# Fitting a nanobody to a greasy patch with a charged rim

How can a binder cover hydrophobic side chains without stranding the charges around them? That is the problem posed by this site on a helix-turn-helix transcriptional regulator from Nocardia, where leucine, isoleucine and valine lie among acidic residues and arginines. All structures and binding effects here are inferred by computation, not observed.

Target sequence: MDIMETSAADPGDNRDDDKDDAERRMDEAAHRLDLCLGEAIRILRVTRRWSQDELAARVRLSKKTIGRIEKGQTSMSTPQMFRIATALGVEVGDLVQRATDLQAEGFGG

Starting nanobody: QLQLVESGGGLVQAGGSMRLSCAASRNTYLPLMGWHRQAPGKQRELVAKIFGRTPDYADSVKGRFTISRDNTKNTVYLQMNSLKVEDTAVYYCAAYDSSSGELYWGQGTQVTVSS

Computed backbone of the complex, before any changes:
């Protein structure tokens, strides 16, 4: 058994419980990344003293959508992430690095 | 309420060095800490911040100032080298508290650089 398996790439193996656990852990990790991305955005917005309305206007999204993104309740598309990072004065890679730093320090866990 | 207490300010000659410290009153998660300053008659401006492990600096202090933090004490430091008279200001500590979603400020410490 490949203990490093993270997907259902082994057809014919009756190990659905192991695949379901690995898939669930992957889904949880992806959701946690969304939580950390959202918090990184909120931190950067708050330090600029912008309301959610002000960020939403700058990136042509609704306040409701900004709120959901900041809470990790929806995943950003790549264009949304680019527009948000640009409005906040950071590169997309910097935004992701800030999110992974939050994750490494226990946020979302 | 989170309280931030600055220390380390005072009088220093131009070309000298000084280290500021800021301690948070509670052991809470502070993903962003930093320093701002306000010179007489000027608006408060960012000096340096550290978000996670990533520092950012104002252009006017790059290469002279270094921000660092000690997560075990929720303490942030500002090492200021090659000080100039223009660095004279009240320096304020700031921290973002993830639990409240709010940015908190210290009461400030005076740094005076004499020529």

Numbering is sequential along each chain, without an antibody scheme. Initially, binder P31, L32 and F51 cover the patch around target I43 and L102, while binder Y29 and Y96 reach its edges. Each step mutates the parent sequence, meaning the best design so far.

## The aromatic contacts

Step 1 combines Y29V, F51M and Y96D, and predicted affinity falls sharply. In the parent, these aromatic residues, one from each CDR loop, meet the target around F107, L44 and V46 respectively. The variant cannot be placed reliably, and the loss cannot be assigned to one mutation.

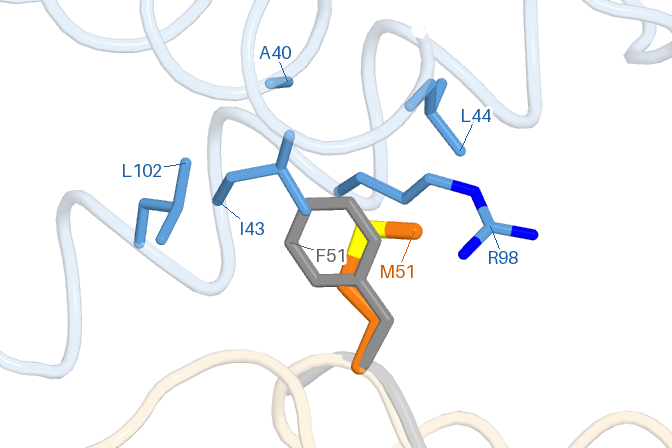
F51M overlaid on the parent pose, with the old side chain gray, the new one orange and target A40, I43, L44, R98 and L102 blue. These views use one predicted model apiece and draw its polar contacts as dashes; the text counts only contacts that most of the models share.

Step 2 pairs F51D with S98Y and is expected to give a much weaker binder. Binder F51 formerly lay among nonpolar side chains, and binder S98 hydrogen-bonded to target E39. No dependable complex emerges; burying a carboxylate could be costly, as could fitting in the larger tyrosine.

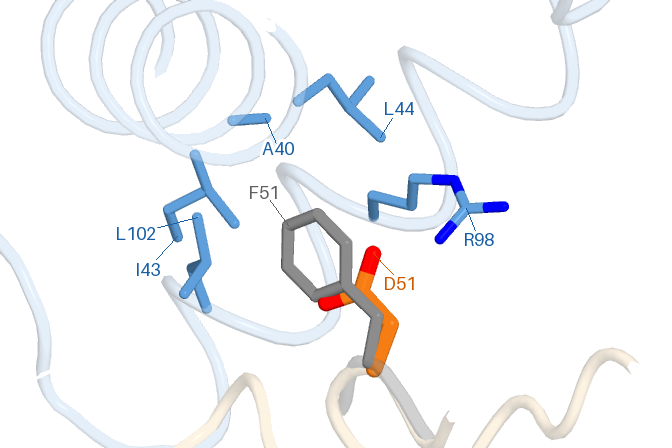
F51D overlaid on the parent pose, near target I43, L44 and L102.

With Y96D alone, in step 3, predicted binding is greatly reduced. This CDR3 tyrosine hydrogen-bonds to target E39 and R42 while resting against I43 and V46. The variant's placement is uncertain, but aspartate probably sacrifices that packing and brings negative charge toward target E39.

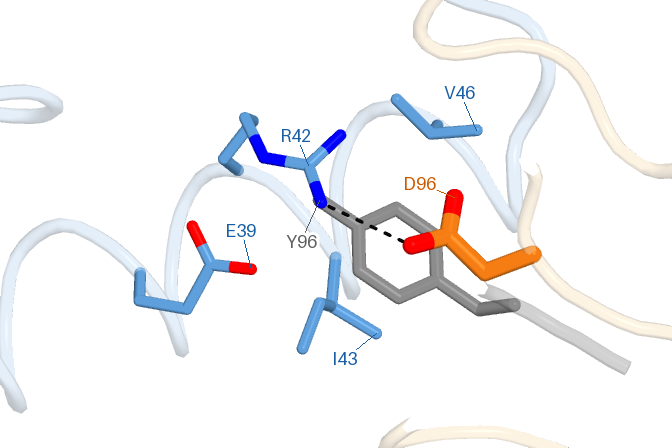
Y96D beside target E39, R42, I43 and V46.

Step 4 introduces Y29M and G101R, and predicted affinity rises. In CDR1, methionine retains contact with target E105 and F107, without the tyrosine's hydrogen bond. In CDR3, a glycine that hardly reached the target becomes an arginine that forms a salt bridge with target E39 and hydrogen-bonds to the backbone of target E70. It also lies against target R42, with a backbone hydrogen bond, despite their like charges. Either mutation may contribute, and both are carried forward.

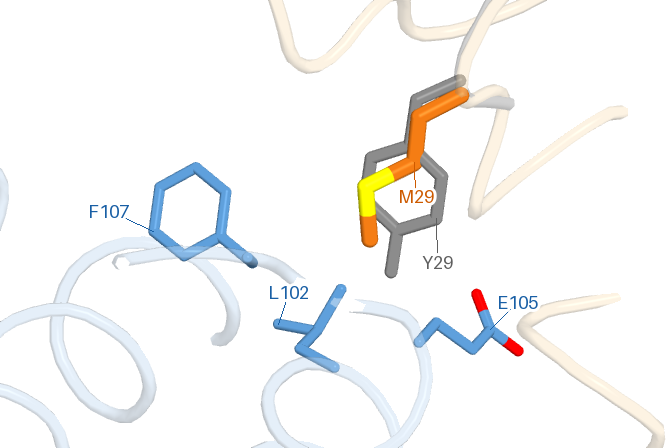
Y29M beside target L102, E105 and F107.

In step 5, F51M leaves predicted binding essentially unchanged. Methionine preserves this CDR2 position's contacts with target A40, I43, R98 and L102, though not L44, suggesting that a flexible hydrophobic chain can stand in for the ring. The parent keeps F51.

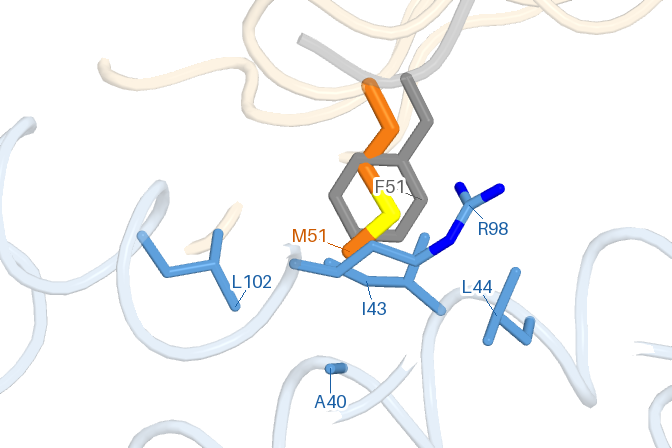
F51M among target A40, I43, L44, R98 and L102.

Step 6 makes Y96R, S98H and E102Q in CDR3, and the variant is far inferior by the score. In the parent, binder S98 touches target F107, and binder E102 only grazes target R42. Replacing binder Y96 with a cation near target R42 is a plausible liability, but there is no trustworthy pose to confirm it.

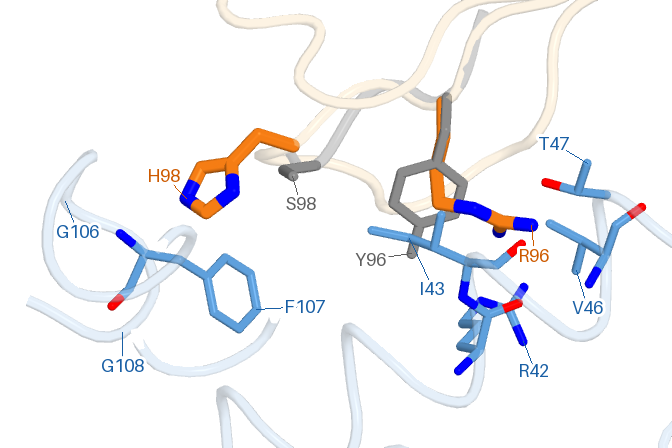
Y96R and S98H overlaid on the parent pose, near target R42, I43, V46 and F107.

## CDR1 and the edges of the patch

Step 7, L30I, is expected to enhance affinity. Neither side chain makes lasting contact with the target, so direct contacts do not explain the gain. Isoleucine branches closer to the backbone and might influence the shape of CDR1. The mutation joins the parent sequence.

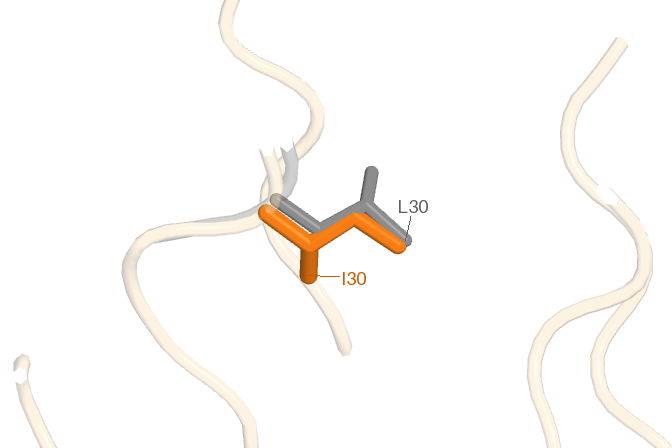
L30I, with no target residue near enough to draw.

Step 8 makes M29Y, and predicted affinity falls steeply. Binder M29 lies against target L102, E105 and F107, whereas the tyrosine variant has no well-defined placement. In this version of the loop, a pliable chain may fit better than a rigid ring.

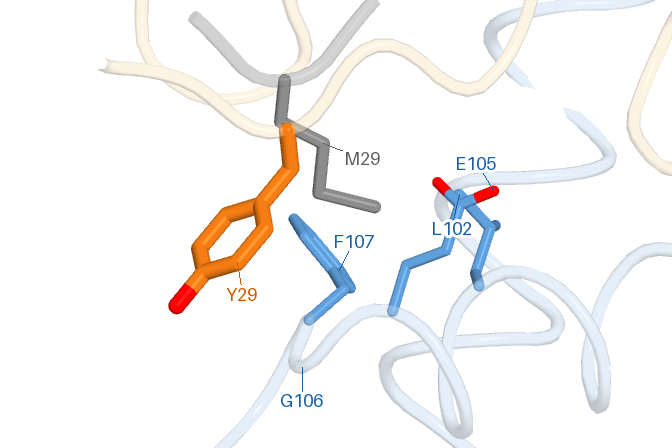
M29Y beside target L102, E105, G106 and F107.

When step 9 couples M29Y with G52A, predicted binding is reduced. Tyrosine keeps methionine's partners and adds a hydrogen bond to target E105, so an extra bond is no guarantee of improvement. Alanine in CDR2 reaches target D101, where glycine only brushed target E105. That contact may explain why the loss is milder than with M29Y alone.

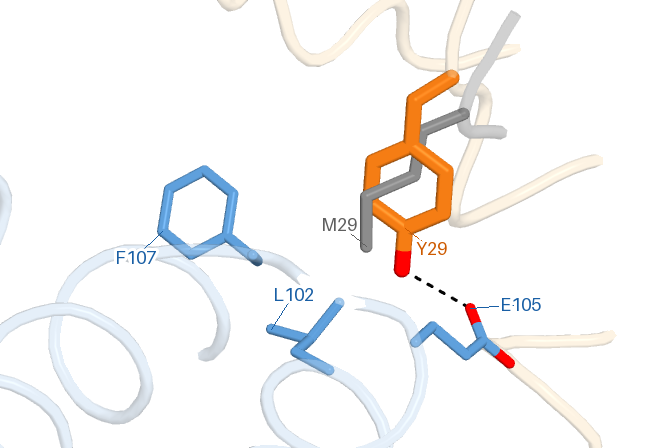
M29Y near target L102, E105 and F107.

Step 10, L103T, is expected to reduce affinity greatly. The CDR3 leucine rests on target V46, and the threonine variant cannot be positioned with confidence. A shorter, more polar side chain presumably covers the valine poorly.

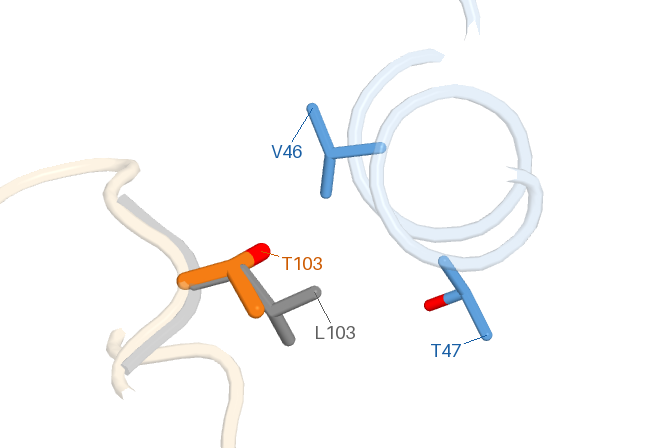
L103T overlaid on the parent pose, beside target V46 and T47.

Step 11 brings together T28S, M29Y and I30L, and the result is inferior by the score. Tyrosine touches target L102 and E105 but loses methionine's contact with F107, which may account for some of the decline. Binder positions 28 and 30 have no persistent target contact before or after.

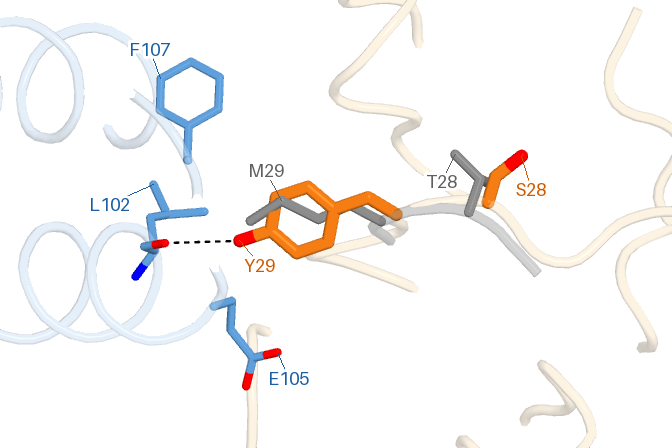
M29Y and T28S with target L102, E105 and F107.

## The loops along the charged rim

Step 12 applies G52T, Y96D and S98Y, and predicted binding is much reduced. In the parent, binder Y96 and S98 both hydrogen-bond to target E39, while binder G52 scarcely meets the target. The new contacts are uncertain, though step 3 suggests that Y96D could suffice for the loss.

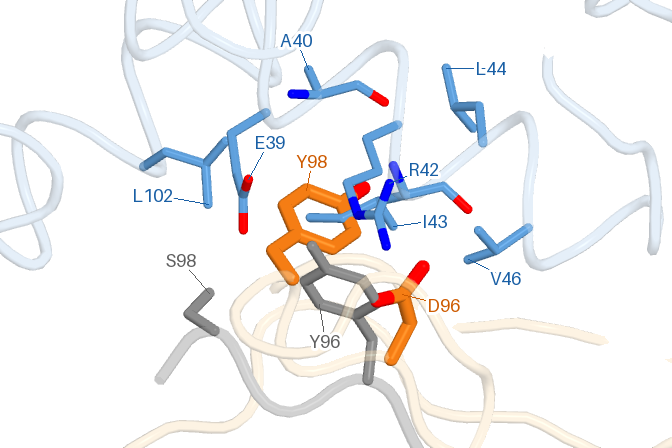
Y96D and S98Y overlaid on the parent pose, near target E39, R42, I43 and V46.

The R101H variant of step 13 is expected to be a weaker binder. Histidine hydrogen-bonds to target E39 and R42 and touches F107, but gives up the salt bridge to E39 and the bond to the E70 backbone. Arginine's reach and dependable positive charge appear to suit this rim better.

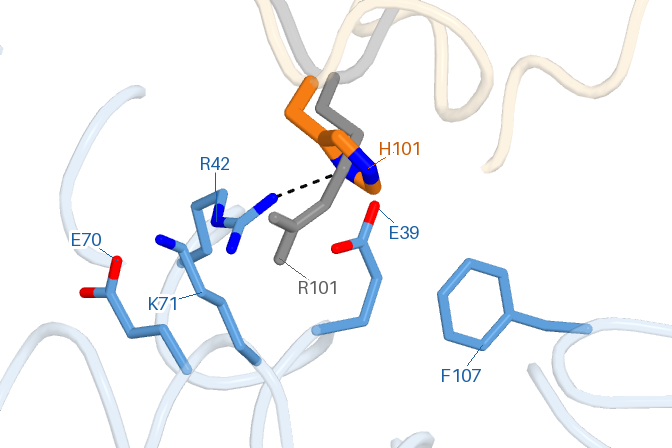
R101H among target E39, R42, E70, K71 and F107.

Under T28S and M29Y, in step 14, predicted affinity falls a long way. Binder position 28 still has no steady partner, and tyrosine touches only target E105, losing L102 and F107. Step 11 differs only in having binder L30 and suffers less, so the benefit of I30 seems to depend on its neighbours.

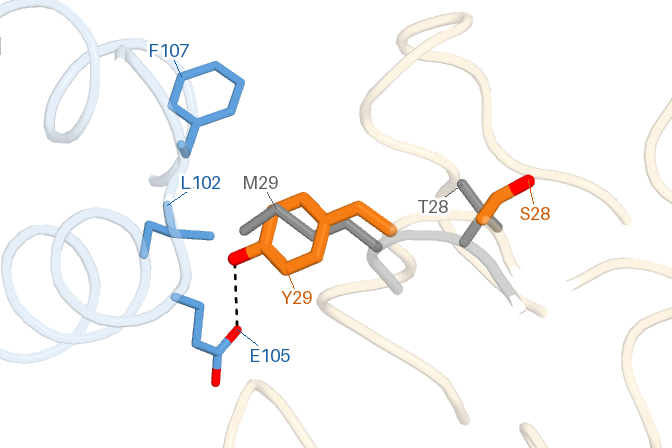
M29Y and T28S beside target L102, E105 and F107.

## CDR2 and the central patch

Step 15 combines P31Y, F51W and R53Q, and is far inferior by the score. Tryptophan keeps phenylalanine's partners, and binder position 53 has no stable contact either way. Binder Y31, however, leaves target I43 for E105 and F107, while binder M29 loses target L102 and E105. Crowding in CDR1 is a possible cause, but no mutation is isolated.

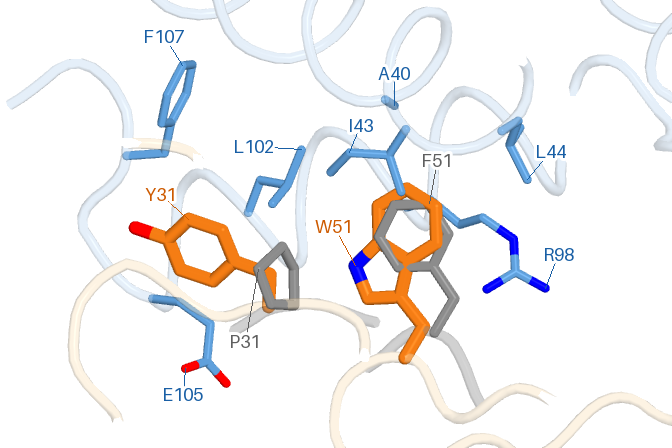
F51W and P31Y with target I43, L44, L102, E105 and F107.

Step 16 introduces M29V, T54V and L103I, which are expected to reduce affinity substantially. Binder V29 trades target L102 for G106, binder V54 loses threonine's hydrogen bond to target R98, and binder I103 no longer holds target V46. Binder F51 also slips off target L102. These losses may add up.

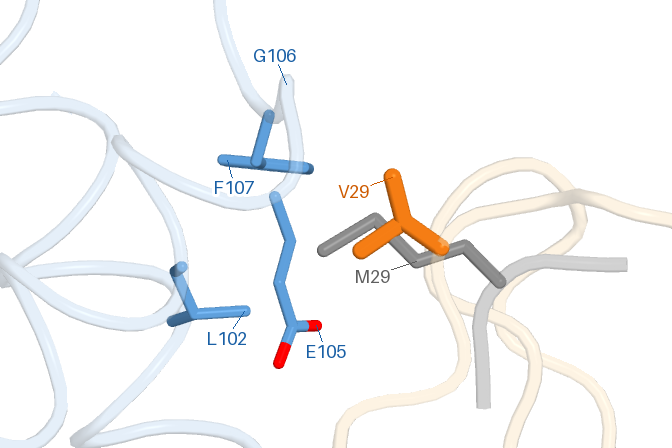
M29V beside target L102, E105, G106 and F107.

With F51E in step 17, predicted binding is reduced. Glutamate forms a salt bridge with target R98 but abandons A40, I43, L44 and L102. The new ion pair apparently cannot repay the lost hydrophobic burial.

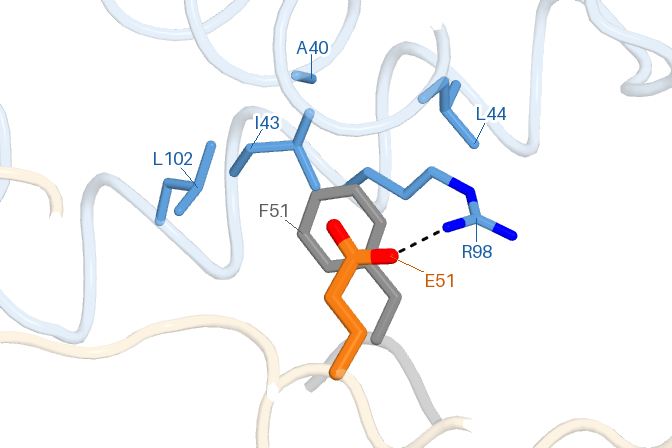
F51E among target A40, I43, L44, R98 and L102.

Step 18 makes G52N, P55I and D97E, and predicted binding is improved. Asparagine rests against target D101, which glycine did not reach, and binder R53 regains a salt bridge to that aspartate, although binder M29 shifts from target L102 toward G106. Binder positions 55 and 97 make no lasting target contact before or after. Better engagement of target D101 is a reasonable explanation, but the credit belongs to the set, and all three mutations are kept.

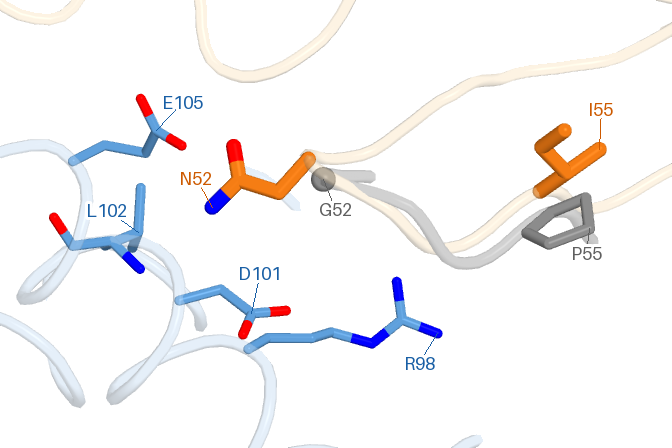
G52N and P55I with target R98, D101, L102 and E105.

## The whole interface

The best design comes from step 18 and carries Y29M, L30I, G52N, P55I, D97E and G101R. It is expected to be a much stronger binder than the starting nanobody, and its interface is modelled with confidence.

Final sequence: QLQLVESGGGLVQAGGSMRLSCAASRNTMIPLMGWHRQAPGKQRELVAKIFNRTIDYADSVKGRFTISRDNTKNTVYLQMNSLKVEDTAVYYCAAYESSSRELYWGQGTQVTVSS

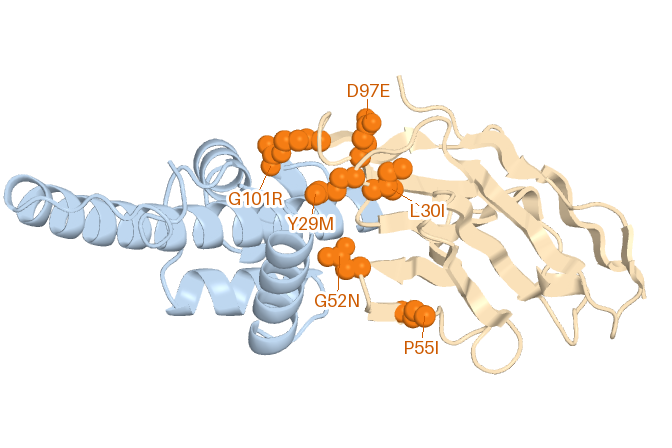
The final complex, with the target pale blue, the binder pale orange and side chains that differ from the start as orange spheres.

At the centre, the predictions favor hydrophobic cover for target I43 and L102: phenylalanine or methionine at binder position 51, alongside binder P31 and L32. On one flank, they favor binder Y96, which combines packing with hydrogen bonds to target E39 and R42, the long cationic binder R101 reaching target E39 and E70, and binder L103 against target V46. On the other, they favor flexible binder M29 near target F107, with isoleucine next to it in the loop. Binder R53 and D56 complement the charges of target D101 and R98, and a small side chain at binder position 52 may help.

The predictions argue against acidic residues at binder positions 51 and 96, tyrosine in place of M29, histidine at 101 and threonine at 103. Overall, they favor polar contacts at the rim that leave the nonpolar packing intact.